Mutating a helical minibinder against a Dabb family protein

A tryptophan sits in a loop between an acid-rich helix and a strand of the target, a Dabb family protein from Flavobacteriaceae. The binder is a helical miniprotein of 68 residues. All structures and effects on binding here are computed rather than measured, and they may be mistaken.

Target: MKVDSNNFEPTFVHNVYFWLKNPNSEDDKKVFKTSLRKFLDASKYANTNFIGVAPNATRDVVDGSFTFSLLVSFTSVENQQKYQDEEAHLTFIEESAHLWDKVVVYDSTTI

Starting binder: QSPFDIARLVRRFRYLVDAYYAVGMSSPEDLRELRRLLIMAYRRGSEEYLREFEELYNRLMRAARRII

The predicted pose of the binder on its target:
């Protein structure tokens, strides 16, 4: 019996794109990544998470201008709302917001 | 409890300003009021002004948190 190994089935996906004020500062990137990873490891409500960087893409349609991306999945909208209220979430903002130049969010729900 | 630790109140004000800037939010009247409450809490030593500062800070930060 074949089993489909691609079981990513969240009901809500939270995509966040960060532009840092100093995107070439290795120190600033380390502070940002450390703080974000600490928050995501502490979160009780995120189903899965992914922290990424823009790839070295050459296609014009690819917007690679961000410094870091975040994907967080949730099994429910209620869990996404609880995620936002977590103390670790506030701590991440307080530790890292001084590094941010711009933040853009794309939330989506399952079809 | 050190309700009048000016450095802590100033750090909270800065956190909020930084978060709002990054997400493109603007509430100049609320930021002006938050700064007024910070100053009054410090100068008067008043727990009422501190409580109002923290209530407003938490409300404004919650708005930014709902974005991120």
């Amino acid at each position: 019996m074949k089993v489909d190994s691609n079981n990513f089935e969240p009901t809500f996906v939270h995509n966040v794109y960060f532009w840092l004020k100093n995107p070439n500062s290795e120190d600033d990137k380390k502070v940002f990544k450390t703080s974000l990873r600490k928050f995501l490891d502490a979160s009780k409500y995120a189903n899965t998470n992914f922290i990424g960087v823009a790839p070295n893409a050459t296609r014009d349609v690819v917007d690679g201008s961000f410094t870091f991306s975040l994907l967080v999945s949730f099994t429910s909208v209620e869990n996404q709302q609880k995620y936002q209220d977590e103390e670790a979430h506030l701590t991440f903002i307080e530790e890292s917001a001084h590094l941010w130049d711009k933040v853009v969010v794309y939330d989506s729900t399952t079809i | 409890q050190s309700p009048f630790d000016i450095a802590r109140l100033v750090r909270r004000f800065r956190y909020l300003v930084d978060a709002y800037y990054a997400v493109g939010m603007s509430s100049p009247e609320d930021l002006r009021e938050l700064r007024r409450l910070l100053i009054m809490a410090y100068r008067r030593g008043s727990e009422e002004y501190l409580r109002e500062f923290e209530e407003l800070y938490n409300r404004l930060m919650r708005a930014a948190r709902r974005i991120i």

The starting binder has no reliable modelled placement on the target. Each mutant is made from the running best and compared with it.

R65A, in binder helix 3, raises predicted affinity greatly and becomes the running best. The binder now takes a definite position, with A65 lightly touching target Q84, H89, L90 and I93. Alanine makes so little contact that the gain probably comes from removing an obstacle, a long, charged side chain where the helices need to approach closely.

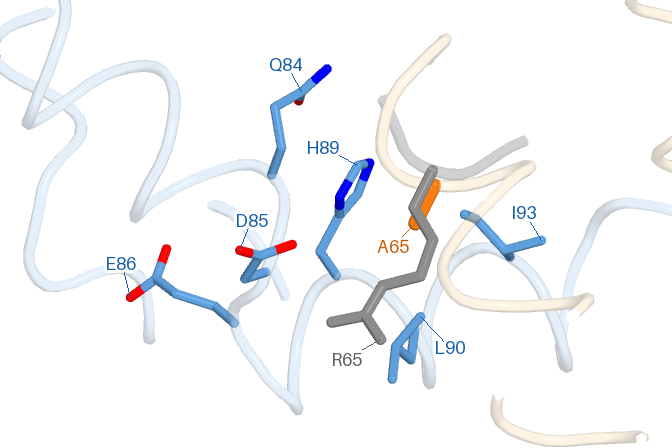
R65A beside target Q84, H89, L90 and I93, with the old side chain gray, the new one orange and target residues blue. Throughout, dashed lines are the polar contacts of just the one model drawn; the discussion ignores those that don't recur across predictions.

V23N, in helix 1, gives a far poorer predicted binder and is dropped. The valine rests against target V103, whereas the asparagine mutant cannot be placed reliably. A polar amide is likely a poor partner for that hydrophobic strand residue.

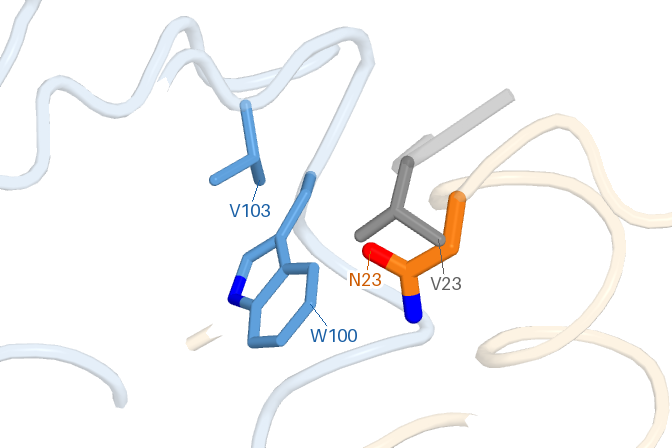
V23N near target W100 and V103.

With Y15R, in helix 1, predicted affinity rises, and the mutation is kept. The tyrosine lies against target H98. Arginine preserves that contact and adds hydrogen bonds to H98 and the backbone of target E94, while binder D18 settles against target A97. A flexible, positive hydrogen-bond donor seems well suited to the end of this acidic helix.

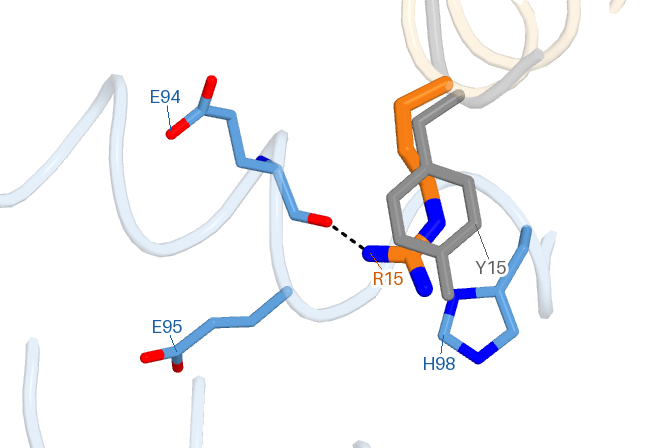
Y15R with target E94, E95 and H98.

Y21H, also in helix 1, is predicted to be tolerated, with no clear change, so the running best retains tyrosine. Either ring only grazes target D101, which suggests a position at the margin of the interface.

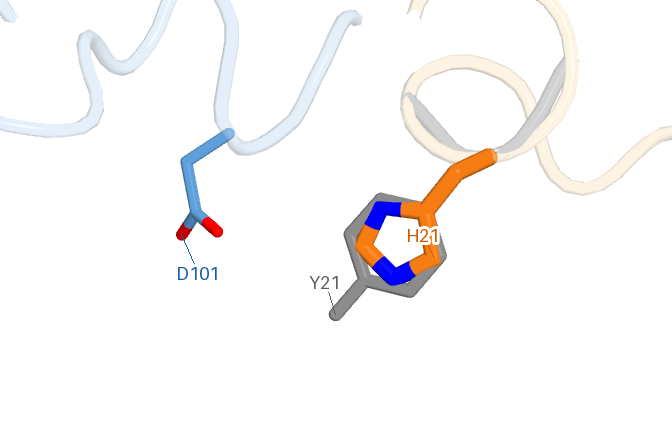
Y21H beside target D101.

M61F, in helix 3, is predicted to be very damaging and is discarded. Methionine contacts target I93, and phenylalanine extends this to L90 and E94. Over in helix 1, however, binder R15 loses its hold on target H98, and binder D18 leaves target A97. The rigid ring may gain local contact by levering the other helix away.

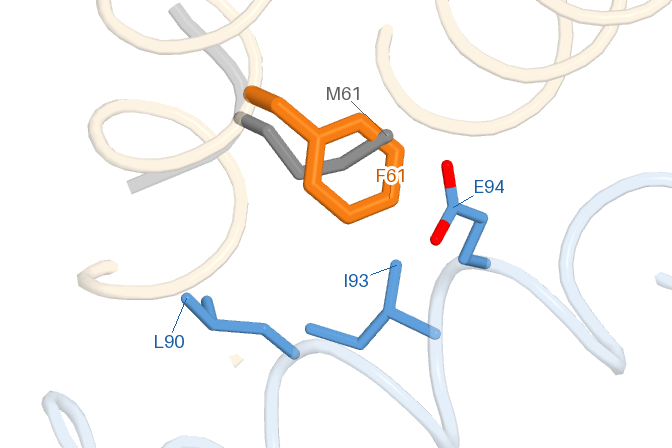
M61F with target L90, I93 and E94.

A19V/I67V is a better predicted binder and becomes the running best. In helix 1, A19 only brushes target I93, A97 and W100, while valine fits snugly against I93 and W100. In helix 3, position 67 stays in faint contact with target Q84 and V105 and no longer reaches H14. Binder R15 gains contact with target A97 but gives up its hydrogen bond to H98. Better filling of the hydrophobic patch is a plausible cause, though neither mutation is tested alone.

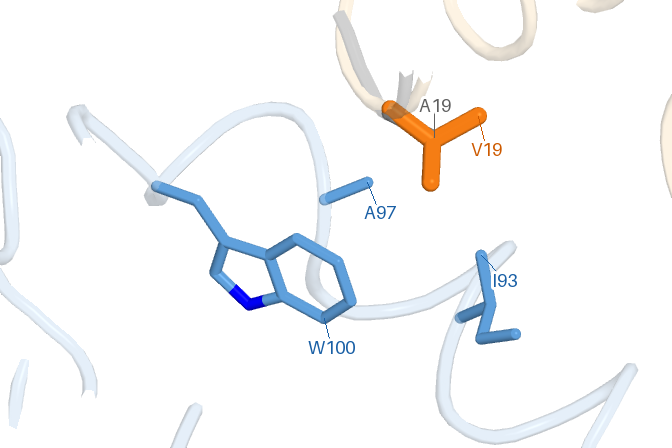
A19V with target I93, A97 and W100.

Y57F, in helix 3, leaves predicted affinity about level and is not adopted. Removing the hydroxyl removes a hydrogen bond to target E94, but the ring still leans on that residue, and binder R15 regains its hydrogen bond to target H98. The changes may offset each other, or both bonds may be worth little.

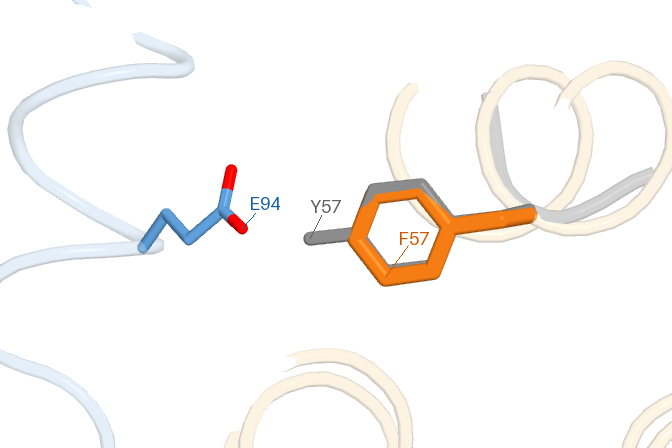
Y57F beside target E94.

With R15F/A65F, predicted affinity falls steeply, and the running best stands. The model no longer finds a dependable binding arrangement. Phenylalanine cannot supply the hydrogen bond from binder R15 to the backbone of target E94, and at position 65 it returns bulk to the spot where trimming helped. Either mutation could be responsible.

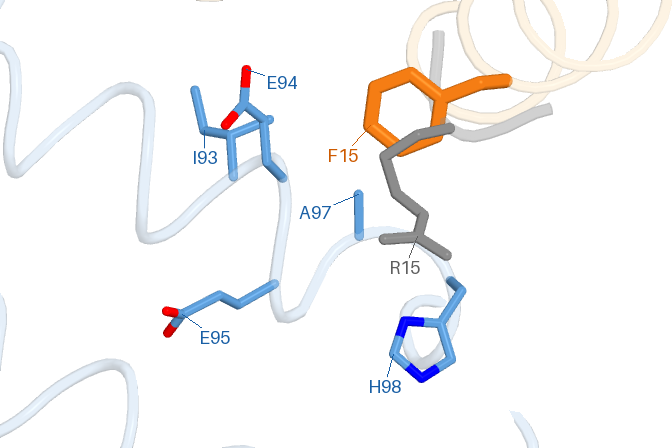
R15F near target I93, E94, A97 and H98.

R62K/I68F is a poorer predicted binder and is set aside. R62, in helix 3, forms a salt bridge with target E87, hydrogen-bonds to the backbone of D85 and lies along L90. Lysine, shorter and lacking the broad guanidinium group, merely skims L90. At the binder's C terminus, F68 keeps the isoleucine's backbone hydrogen bond to target H14 and its contacts with I93 and W100, and adds H89, but binder V19 parts from target W100. Lost polar contacts and crowding by the ring could both contribute.

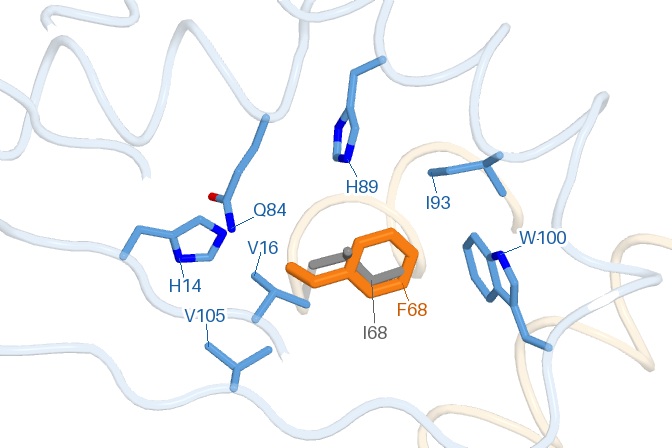
I68F among target H14, H89, I93 and W100.

R15M/R66S lowers predicted affinity, so both arginines stay. Methionine still touches target E94, but lacks the hydrogen bond to its backbone and the contacts with A97 and H98. Serine, in helix 3, keeps the main-chain hydrogen bond to target Q84 and loses the salt bridge to D85. The salt bridge from binder R12 to target E94 also breaks, and binder D18 leaves target A97 and H98. Removing positive charge opposite an acidic helix is probably costly, though each mutation's share is unknown.

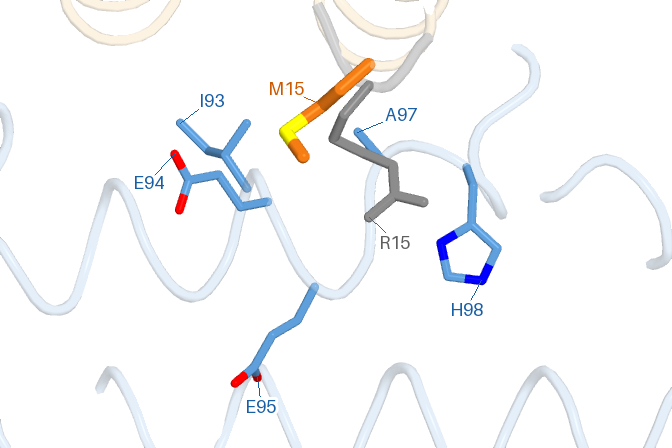
R15M near target E94, A97 and H98.

A65L is predicted to be damaging and is not kept. Leucine presses against target H89, L90 and I93, which alanine hardly reaches, and binder M61 gains contact with target L90. In exchange, binder R62 comes off that leucine and binder R66 loses its backbone hydrogen bond to target Q84. The extra volume appears to disturb the seating of helix 3.

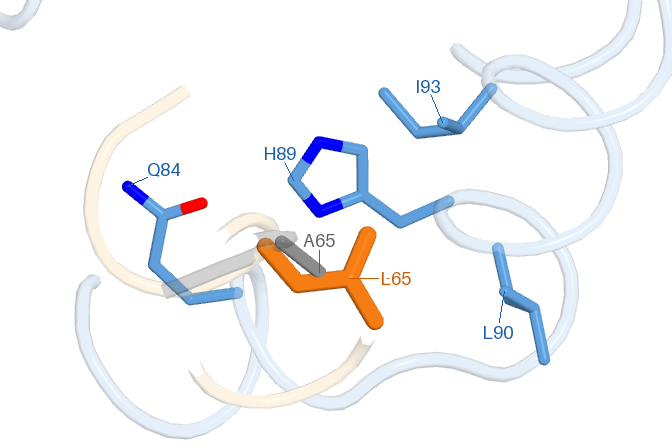
A65L with target Q84, H89, L90 and I93.

V19P/A65F is a much poorer predicted binder and is rejected. No trustworthy complex emerges, so there are no new contacts to read. Proline replaces the valine that meets target I93 and W100 and may distort helix 1, while phenylalanine may again overfill position 65. Their effects cannot be separated.

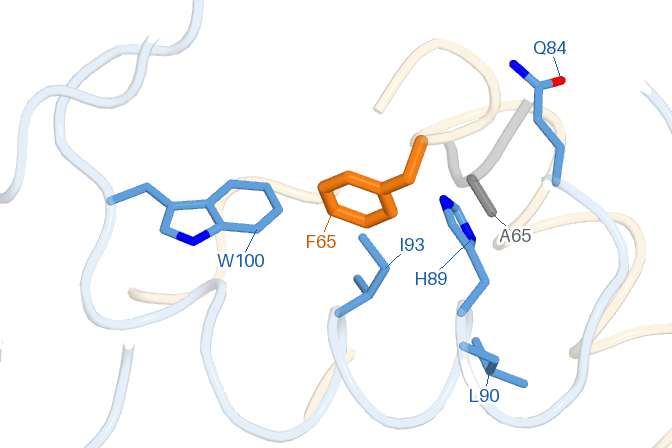
A65F near target Q84, H89, L90, I93 and W100.

Predicted affinity falls sharply with M61E/I68L, and neither mutation is carried forward. M61 has only glancing contact with target L90, I93 and E94 in the running best. Glutamate lies against L90 and E94, putting negative charge beside negative charge. Binder R12 loses its salt bridge to target E94, and binder R15 leaves target A97 and H98, although binder R66 closes on target D85. L68 retains the isoleucine's contacts and adds target V103. Repulsion at position 61 looks the likelier cause, but it is not isolated.

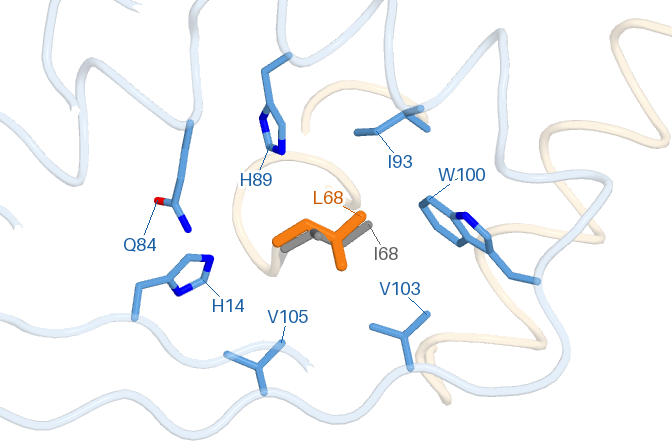
I68L among target H14, I93, W100 and V103.

A22P, in helix 1, is predicted to be severely damaging, so alanine stays. A22 sits against target W100 and makes a backbone-to-backbone hydrogen bond with V103. Proline keeps both and also reaches target D101 and K102, while binder V19 and M61 gain contact with target A97 and L90, respectively. Yet binder R12 loses target E94, and binder R15 loses target A97 and H98. Proline's constrained backbone may shift the earlier turns of the helix.

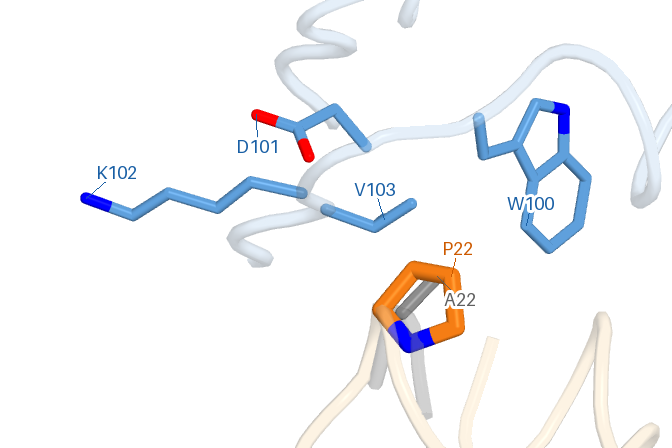
A22P with target W100, D101, K102 and V103.

A65I makes a far poorer predicted binder and is discarded. Like leucine, isoleucine turns light contact with target H89, L90 and I93 into firm contact, and target L90 gains binder M61 while losing binder R62. Here helix 1 suffers too, as binder V19 separates from target I93 and binder V23 from target V103. Branching close to the backbone may make this bulk harder to accommodate.

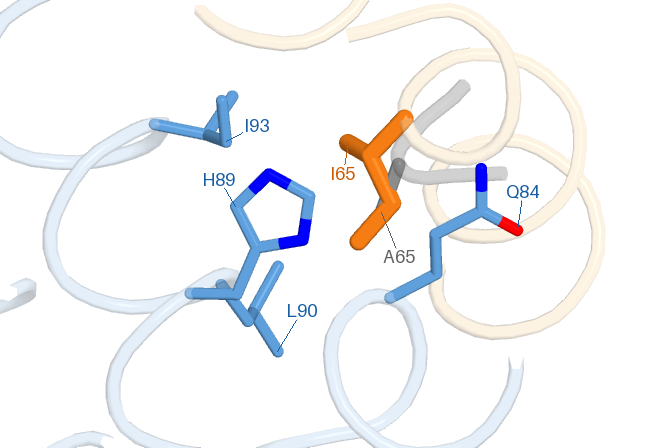
A65I with target Q84, H89, L90 and I93.

A22R cuts predicted affinity heavily and is dropped. Arginine contacts target W100 and D101 and hydrogen-bonds to the W100 backbone, but the alanine's main-chain bond to target V103 is gone, and the new charge lies near target K21. Binder R15 and D18 both leave target A97, and D18 also leaves target H98. Charge repulsion and excess size probably both count against it.

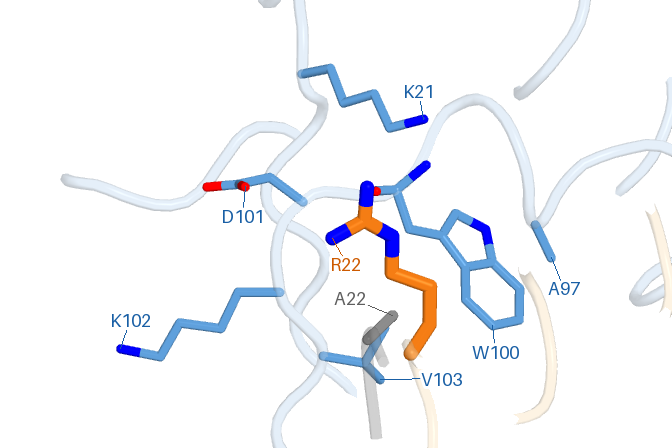
A22R near target K21, W100, D101 and V103.

I68E is predicted to be highly damaging, and the running best is unchanged. Glutamate keeps the backbone hydrogen bond to target H14 and the contact with W100, loses I93, touches F18 and hydrogen-bonds to H89. Binder V23 also slips off target V103. The new hydrogen bond probably cannot repay the cost of stripping water from a carboxylate in such hydrophobic surroundings.

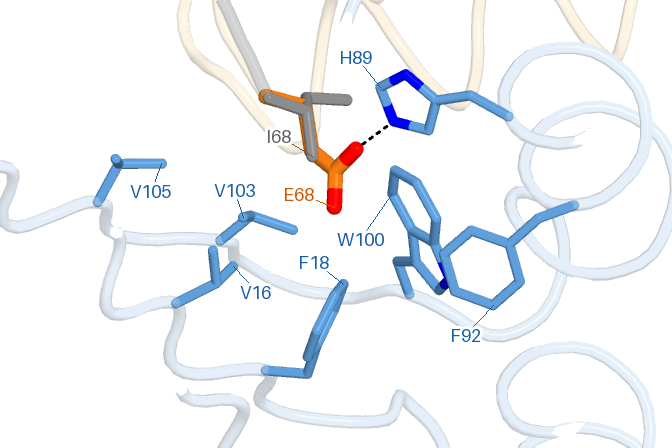
I68E among target F18, H89, W100 and V103.

The best design overall is Y15R/A19V/R65A/I67V, a far better predicted binder than the start, with a confidently modelled interface.

Final binder: QSPFDIARLVRRFRRLVDVYYAVGMSSPEDLRELRRLLIMAYRRGSEEYLREFEELYNRLMRAAARVI

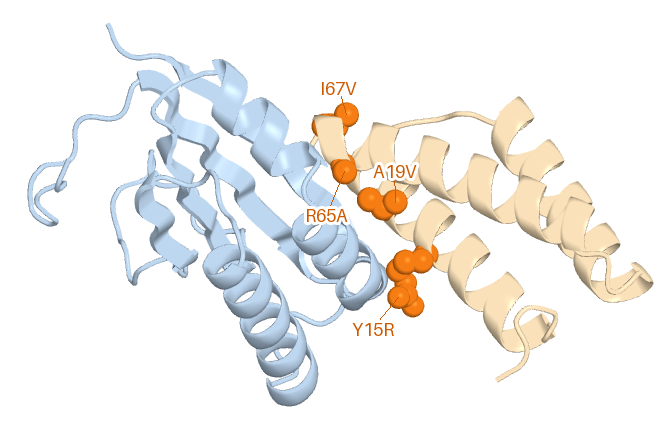
The whole final complex, with the target pale blue, the binder pale orange and side chains that differ from the start as orange spheres.

Against this target, the predictions favor modest hydrophobic side chains over I93, W100 and V103, supplied by valine at binder positions 19 and 23 and isoleucine at 68. They favor alanine where the chains come close, at binder position 22 and above all at 65, where every larger residue tried fares worse. Backbone hydrogen bonds tie binder A22, R66 and I68 to target V103, Q84 and H14, respectively.

Around this core, they favor arginines facing the acidic helix, with binder R12 and R15 at target E94, binder R62 at target E87 and binder R66 at target D85. Only R15 has the support of a single mutation. Binder D18 complements target K21, while binder positions 21 and 57 each tolerate the other ring tried. The things to avoid are polar groups in the hydrophobic patch, like charges beside target E94 or K21, proline in helix 1, and added bulk at binder positions 61 or 65, which gains local contact at the apparent expense of the wider interface.